Researcher: An exposed patch of β-strands mixes small hydrophobic side chains with charged ones, so a binder must cover the former without stranding the latter. That is the problem on CcmA, a betaproteobacterial protein involved in cell shape determination, and the binder is an antibody Fv.

Target: MPAERLDAINSRIAEDAVFDGSLSTTEPDLGLRIDGTLHGPVYLGMGGTIHIGPKGVVLDTVIEADHILIEGQVRGTVLARQTLELTGTASLLGDVVYGTLLDVHAGAKLRGRIEYRPLVDEPEGA

Starting design: VH: QVQLVQSGAEVRKPGASVKVSCKASGDSPYYYVDSWVRQAPGQGLEWMGSILPVISKPAYAQKFQGRVTITADESTSTAYMELSSLRSEDTAIYYCARHALVDPESWSWGKGTLVTVSS VL: DIQMTQSPSTLSASIGDRVTITCRASEGIGDNLAWYQQKPGKAPKLLIYKASSLKSGAPSRFSGSGSGTDFTLTISSLQPDDFATYYCQQQGPLKHTFGGGTKLEIK

Predicted structure:
Amino acid sequence: MPAERLDAINSRIAEDAVFDGSLSTTEPDLGLRIDGTLHGPVYLGMGGTIHIGPKGVVLDTVIEADHILIEGQVRGTVLARQTLELTGTASLLGDVVYGTLLDVHAGAKLRGRIEYRPLVDEPEGA
Amino acid sequence: QVQLVQSGAEVRKPGASVKVSCKASGDSPYYYVDSWVRQAPGQGLEWMGSILPVISKPAYAQKFQGRVTITADESTSTAYMELSSLRSEDTAIYYCARHALVDPESWSWGKGTLVTVSS
Amino acid sequence: DIQMTQSPSTLSASIGDRVTITCRASEGIGDNLAWYQQKPGKAPKLLIYKASSLKSGAPSRFSGSGSGTDFTLTISSLQPDDFATYYCQQQGPLKHTFGGGTKLEIK
């Protein structure tokens, strides 16, 4: 995950927080850091980034963005329109879709289905 | 805007199966769900099941588990709902809807398909 | 499956009345609750999502409140166009259980 993209993150669920609700925005280039517990779906619009920190926990839901970095725990469906990265501390139980890049570091745990879906269904070079 | 066109009315005998289609045109969400909801005459709305076509992942209401099969064909932007072992109480209007996973305002509804089960 | 218990099943009211309809979930659903309006022969229309957010274009006299298990739909001053059946719906990513409905009739 490029440092510039991580530096653009501008919202955070704090370590001791439990968020039980939906987060949805079409505003572009937003970032969300999750260090606490999330019990609801997340949709970020074009250019959006979700970063689940090492203590972050996402349960029984779906998250969608262009870029997703997972260091913590996810149980659910992960829809990365472009890039998905799991660090060595990551644990993911569920289904994954990625559009351009899947980067799974040594030590990451992933159980479920993985689907590659290109961002654009057009001829090569589009 | 998504437009949903459902297949035509069906008449079936008890014990048979029915398969209803739902074809989308226009601009769908990047990742979408196709959902099926029925309404018997004089009754309320009843969610039957949904599918996330990108991973071919259905979910079914417990009441219909084992009798309903929901499938999708992304290449034609079409979802299908098949209900087996039909009974007279399955007479209803069957609606399809397409929506984003996490954008509740994205719900678009078909006009419904009448399925009549009679001997 | 989550069960959605909606009350009352039928409600009679006059134009100008303040109307409240309730919905209870069998387990906590956060704010993942929608309200729909349906008129005879038509598909349902979304009014409220995320428990309290008004759908774009819906009349401002409609409001929703609640979280967890207990939710309400309020119409602040009933208009002729509001006589319809109202449904709450639990909105999971793939599961979407409806309440039994409330038929709002003219008194």
């Amino acid at each position: 995950m490029p440092a510039e993209r991580l530096d653009a993150i501008n919202s955070r669920i704090a370590e001791d927080a439990v968020f039980d609700g939906s987060l949805s925005t079409t505003e572009p280039d937003l970032g969300l850091r999750i260090d606490g517990t999330l019990h609801g779906p997340v949709y970020l619009g074009m250019g959006g980034t979700i970063h689940i920190g090492p203590k972050g926990v996402v349960l029984d839901t779906v998250i969608e963005a262009d870029h997703i970095l997972i260091e913590g725990q996810v149980r659910g469906t992960v829809l990365a329109r472009q890039t998905l990265e799991l660090t060595g501390t990551a644990s993911l139980l569920g289904d994954v879709v990625y559009g351009t890049l899947l980067d799974v570091h040594a030590g990451a745990k992933l159980r479920g289905r993985i689907e590659y879906r290109p961002l654009v269904d057009e001829p090569e070079g589009a | 805007q998504v437009q949903l066109v459902q297949s035509g009315a069906e008449v079936r005998k008890p014990g048979a199966s029915v398969k209803v289609s739902c074809k989308a045109s226009g601009d769908s969400p990047y990742y979408y769900v196709d959902s099926w909801v029925r309404q018997a005459p004089g009754q309320g709305l009843e969610w039957m099941g949904s599918i996330l076509p990108v991973i071919s992942k259905p979910a079914y209401a417990q009441k219909f588990q084992g009798r309903v099969t929901i499938t999708a064909d992304e290449s034609t932007s079409t979802a299908y709902m098949e209900l087996s072992s039909l009974r007279s109480e399955d007479t209803a209007i069957y609606y399809c809807a397409r929506h984003a996973l996490v954008d509740p305002e994205s719900w678009s509804w078909g006009k419904g398909t009448l399925v009549t089960v009679s001997s | 499956d989550i069960q959605m218990t909606q009350s009352p099943s039928t409600l009679s009211a006059s134009i100008g009345d303040r109307v409240t309809i309730t919905c209870r979930a069998s387990e906590g659903i956060g704010d993942n609750l929608a309200w729909y309006q349906q008129k005879p022969g038509k598909a349902p229309k979304l009014l409220i999502y995320k428990a309290s957010s008004l759908k774009s274009g819906a009349p401002s006299r409609f409001s929703g409140s609640g979280s967890g298990t207990d939710f309400t739909l309020t119409i602040s001053s009933l208009q002729p166009d509001d006589f319809a059946t109202y449904y709450c719906q639990q909105q999971g990513p793939l599961k979407h259980t409806f309440g039994g409905g409330t038929k709002l009739e003219i008194k």

Modeller: Every structure and binding effect here is computed, not measured. H: and L: mark the antibody's heavy and light chains, each numbered sequentially, and unprefixed residues are the target's. Initially, H:Tyr31 lies against Glu64, Leu79, Arg81 and Val97, while the light chain hydrogen-bonds to Ser22.

Researcher: What comes of H:I55R, H:L101F, L:I29L and L:P93R?

Modeller: This variant is a far poorer predicted binder. It has no reliable pose, so its contacts are unknown. H:Ile55 originally rests on Asp95, with a backbone hydrogen bond to Arg113, and H:Leu101 and L:Pro93 both cover Val62. Larger or charged side chains may fit badly there.

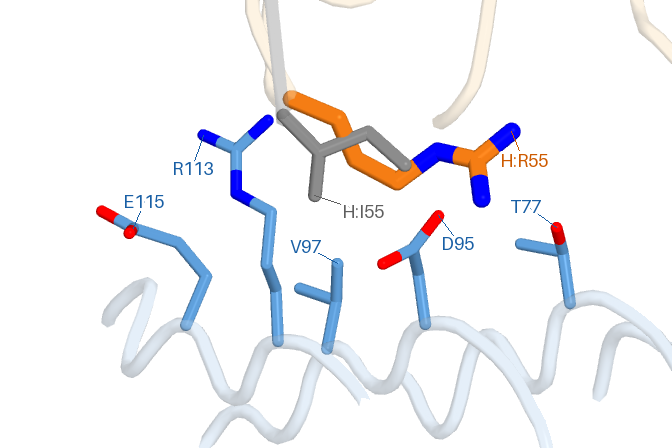
H:I55R overlaid on the earlier pose near Asp95 and Arg113, with the old side chain gray, the new one orange and target residues blue. Only one of the repeated predictions is pictured each time, with dashes for its possible hydrogen bonds; a bond that most other predictions lack is treated as absent in the text.

Researcher: What about H:P29R, H:Y31F and L:G30Y?

Modeller: Together they are predicted to be harmful. In CDR-H1, H:Arg29 finds no lasting partner, and H:Phe31 keeps the tyrosine's neighbours. In CDR-L1, where glycine only grazes Asp20, L:Tyr30 reaches Asp20, Gly21 and His39. These contacts don't explain the decline.

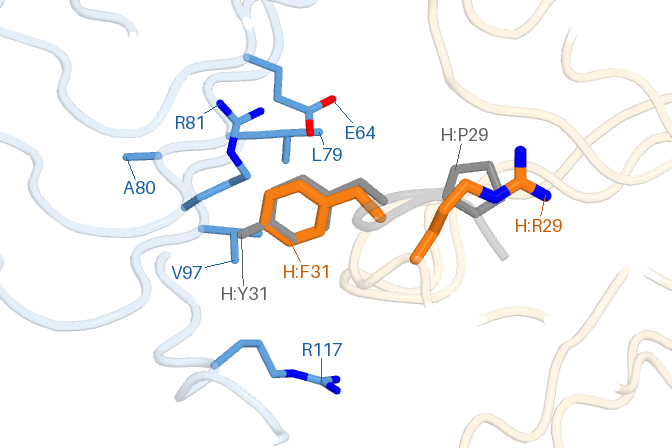
H:Y31F and H:P29R, with Glu64, Leu79, Arg81 and Val97.

Researcher: And H:Y31F with H:S28T and H:V102P?

Modeller: That combination is also a poorer predicted binder. H:28 stays off the target, and H:31 keeps its contacts. In CDR-H3, H:Pro102 still touches Pro41 and Tyr43 but loses the valine's backbone hydrogen bond to Ser24. Proline has no amide hydrogen to donate, which may contribute.

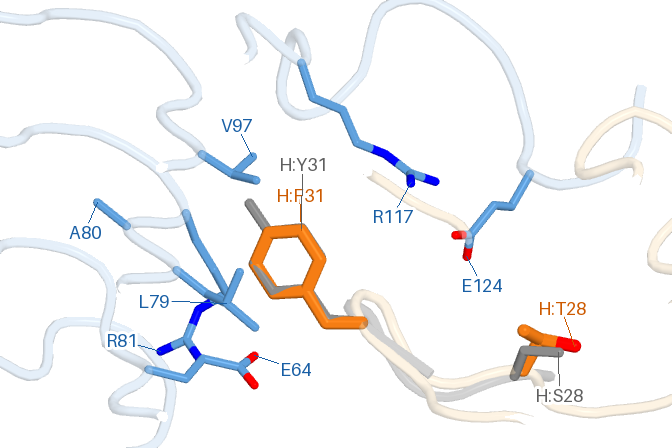
H:Y31F and H:S28T, with Glu64, Leu79 and Arg81.

Researcher: Suppose H:Y31F comes with H:S56G, L:G30Y and L:N32E?

Modeller: The set is predicted to be deleterious. H:Phe31 adds Arg117, L:Tyr30 covers Asp20 and Gly21, and H:56 remains peripheral. However, L:Glu32 loses the asparagine's hydrogen bond to Ser22, perhaps because it is too long.

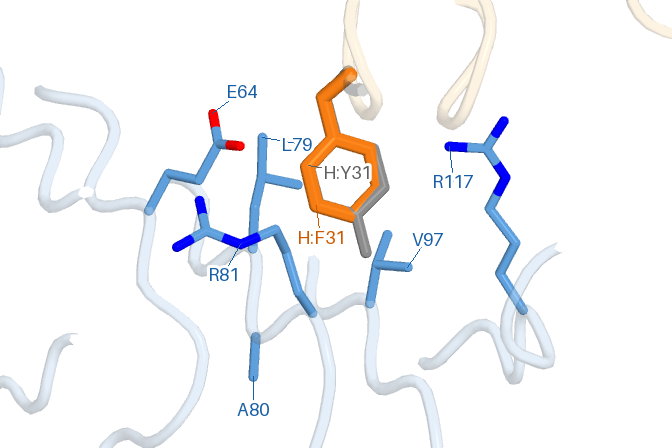
H:Y31F among Glu64, Leu79, Val97 and Arg117.

Researcher: How do H:Y31F, H:L52I, L:D31S and L:N32D fare?

Modeller: They are predicted to be beneficial, and this becomes the best design so far. L:Ser31 gives up a hydrogen bond to the Ser22 backbone, but L:Asp32 bonds to both that backbone and the side chain, as suits a short carboxylate. H:Phe31 adds Arg117, whereas H:Ile52 only brushes Val62. Phenylalanine also appears in the poorer variants, so I can't credit it alone.

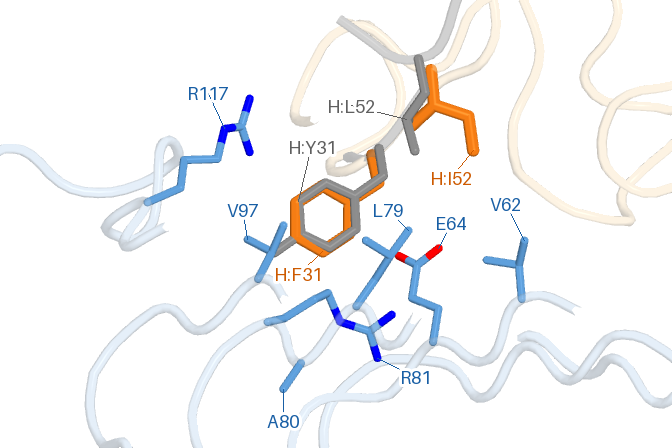
H:Y31F and H:L52I, with Val62, Leu79, Val97 and Arg117.

Researcher: On that new background, what do H:Y30D, H:F31R and H:I55D do?

Modeller: They are predicted to be severely damaging, and no dependable pose emerges. The H:Tyr30 ring had covered Arg81, Leu119 and Val120. Exchanging both CDR-H1 rings for charges probably sacrifices nonpolar packing, and H:Asp55 could repel Asp95.

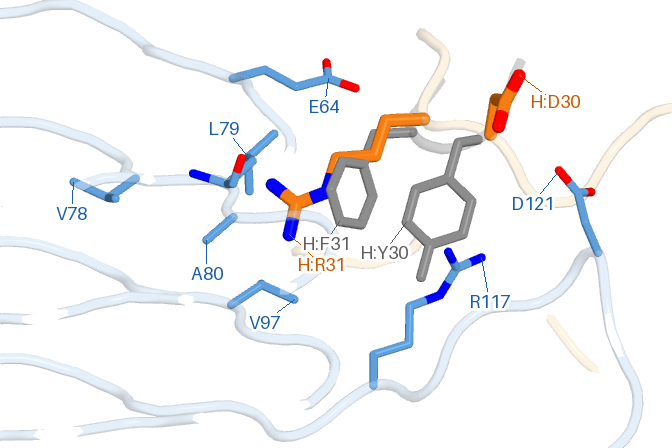
H:F31R and H:Y30D overlaid on the earlier pose, with Glu64, Leu79 and Arg117.

Researcher: What happens with H:Y30L, L:G28M and L:D32S?

Modeller: The result is a much poorer predicted binder. H:Leu30 retains only Arg81, losing Leu119, Val120 and a backbone hydrogen bond to Arg117. L:Ser32 still bonds to Ser22 but not to its backbone, and L:Lys50 loses its bond to that serine. L:Met28 hardly reaches Asp20. Both ends of the interface thin out, so either could be responsible.

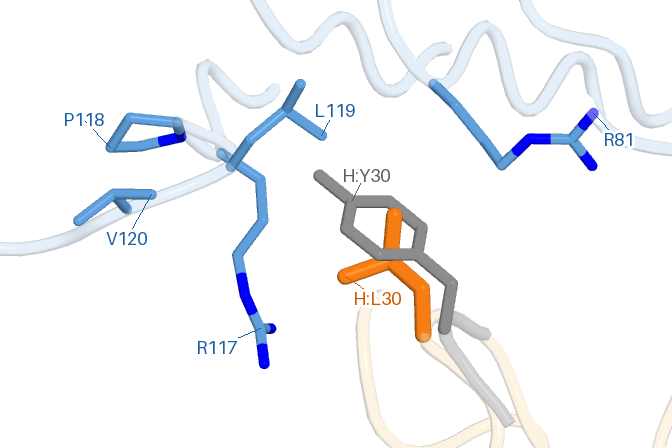
H:Y30L, with Arg81, Arg117, Leu119 and Val120.

Researcher: And H:F31D, H:I52V and H:S56G?

Modeller: These are predicted to be very harmful, leaving the pose uncertain. H:52 and H:56 had little contact to lose, so I suspect H:Asp31, which would put a negative charge beside Glu64 and remove the ring covering Leu79 and Val97.

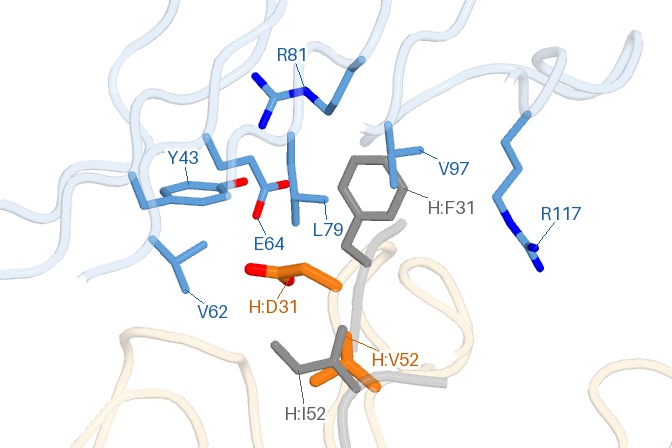
H:F31D and H:I52V, with Val62, Glu64, Leu79 and Val97.

Researcher: What of H:Y30F, H:F31T, H:I55D and H:S56E?

Modeller: This too is a far poorer predicted binder, with no trustworthy pose. Threonine is probably too small to span the phenylalanine's patch, and the new CDR-H2 acids would approach Asp95 and Glu115. The milder H:Y30F can't be judged separately.

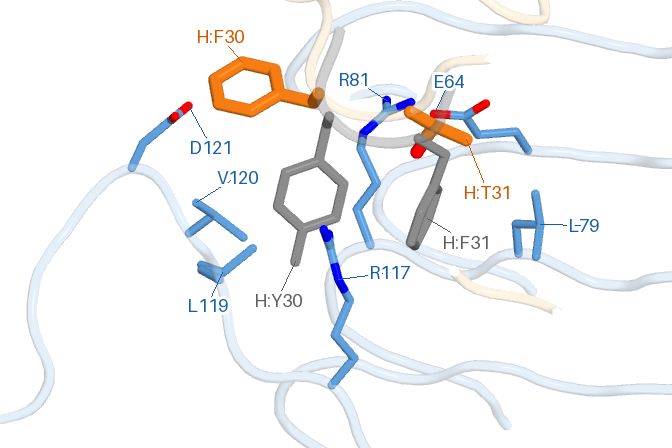
H:F31T and H:Y30F overlaid on the earlier pose, with Leu79, Arg81 and Leu119.

Researcher: How about H:F31Y, H:K57E, L:G28P and L:P93D?

Modeller: The group is predicted to be strongly deleterious, and its placement is unresolved. Tyrosine fits H:31 in the starting design, which points to the other replacements. H:K57E could turn a salt bridge with Asp95 into repulsion, and L:P93D would set a charge against nonpolar Val62.

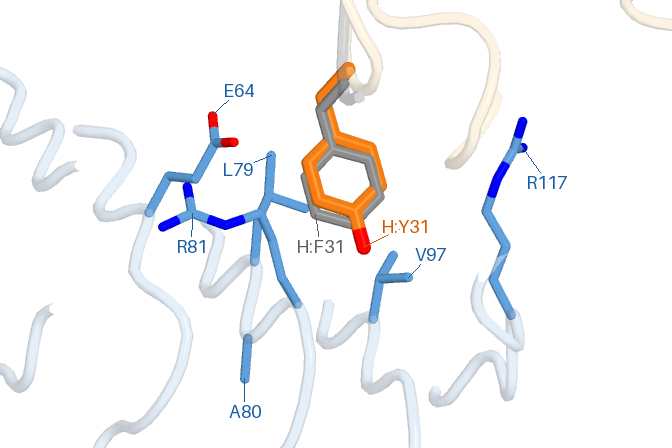
H:F31Y, with Glu64, Leu79, Arg81 and Val97.

Researcher: What follows from H:Y30N, H:F31W, H:I52V and H:L101E?

Modeller: They are predicted to be highly damaging, again without a credible pose. Asparagine removes the H:30 ring, tryptophan may crowd H:31, and glutamate replaces a leucine that covers Val62. Any of these could matter.

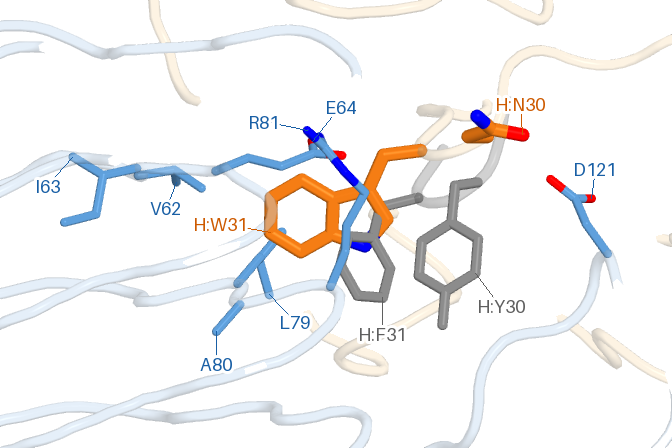
H:F31W and H:Y30N overlaid on the earlier pose, with Glu64, Leu79 and Arg81.

Researcher: And H:F31Y alongside H:S56R and H:L101V?

Modeller: That variant is a poorer predicted binder than the best design so far. H:Tyr31 keeps the ring's contacts, H:Val101 still touches Val62, and H:Arg56 gains a salt bridge with Glu115. The contacts leave the setback unexplained.

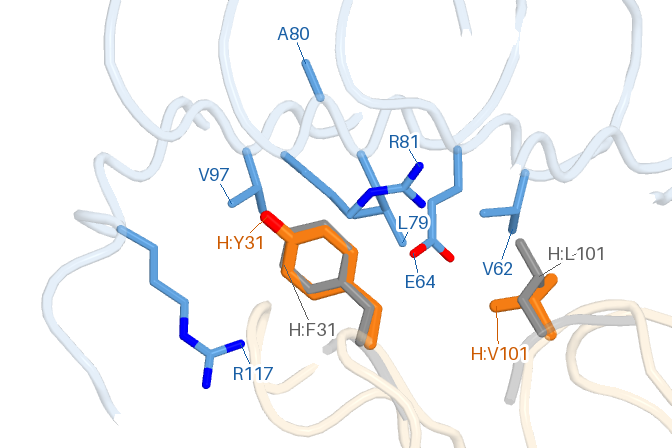
H:F31Y and H:L101V, with Val62, Glu64 and Leu79.

Researcher: What do H:P29R, L:G30Y and L:S31D give?

Modeller: They are predicted to be advantageous, and all three carry forward into the best design so far. Where glycine offered almost nothing, L:Tyr30 lies along Asp20, Gly21, Ser22, Gly40 and Pro41, hydrogen-bonding to Asp20 and the His39 backbone. Glycines leave backbone exposed, which plausibly suits a flat ring. L:Asp31 only skims Ser22.

H:Arg29 now reaches Met46, and H:Phe31 gains a backbone hydrogen bond to Glu64, although CDR-H1 loses contact with Arg117 and H:Leu101 leaves Val62. H:P29R and L:G30Y both featured in a poorer variant earlier, so their value seems to depend on context, perhaps including L:Asp32.

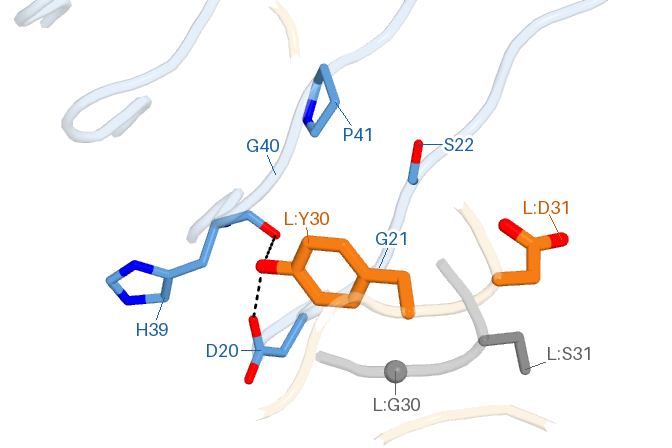
L:G30Y and L:S31D, with Asp20, Gly21, Ser22, His39, Gly40 and Pro41.

Researcher: From there, what about H:V54D, H:L101Y and L:D32N?

Modeller: The combination is predicted to be harmful. H:Tyr101 keeps Tyr43 and adds Leu79 and a backbone hydrogen bond to Ser24, while L:Asn32 still bonds to Ser22. But H:Asp54 loses the valine's packing on Val97 and Arg117 and its backbone bond to Arg117, which is the likeliest cost.

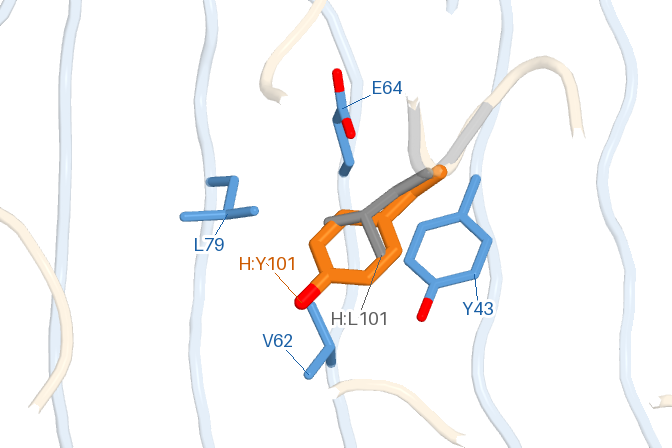
H:L101Y, with Tyr43, Val62, Glu64 and Leu79.

Researcher: Which design comes out best overall?

Modeller: The one carrying H:P29R, H:Y31F, H:L52I, L:G30Y and L:N32D, with L:31 back at its original aspartate. It is a far better predicted binder than the start, and its interface is modelled with confidence.

Final design: VH: QVQLVQSGAEVRKPGASVKVSCKASGDSRYFYVDSWVRQAPGQGLEWMGSIIPVISKPAYAQKFQGRVTITADESTSTAYMELSSLRSEDTAIYYCARHALVDPESWSWGKGTLVTVSS VL: DIQMTQSPSTLSASIGDRVTITCRASEGIYDDLAWYQQKPGKAPKLLIYKASSLKSGAPSRFSGSGSGTDFTLTISSLQPDDFATYYCQQQGPLKHTFGGGTKLEIK

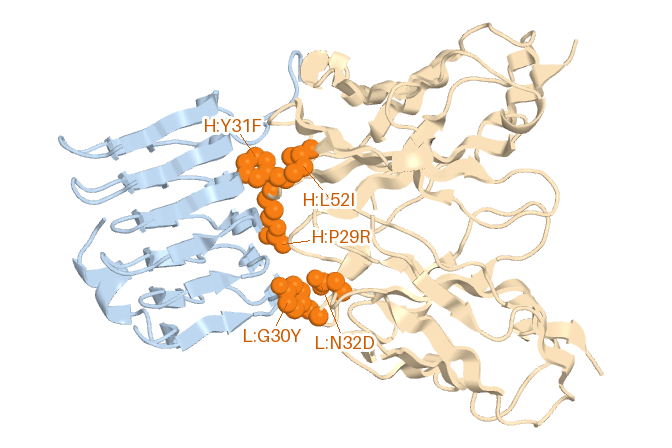
The whole final complex, with the target pale blue, the binder pale orange and side chains that differ from the start as orange spheres.

Researcher: So what does this target want from a binder?

Modeller: Replacements always come in groups, so individual preferences are inferences. The predictions favor aromatic rings in CDR-H1: tyrosine at H:30 against Arg81, and phenylalanine at H:31 over Leu79 and Val97. They favor nonpolar side chains at H:54, H:55, H:101, H:102 and L:93, with lysine retained at H:57. At the other end, they favor a short hydrogen-bond acceptor at L:32 for Ser22 and, in that setting, tyrosine at L:30 beside Asp20 and His39. They disfavor removing the CDR-H1 rings, putting charges on nonpolar contacts, and adding acids near Glu64, Asp95 or Glu115.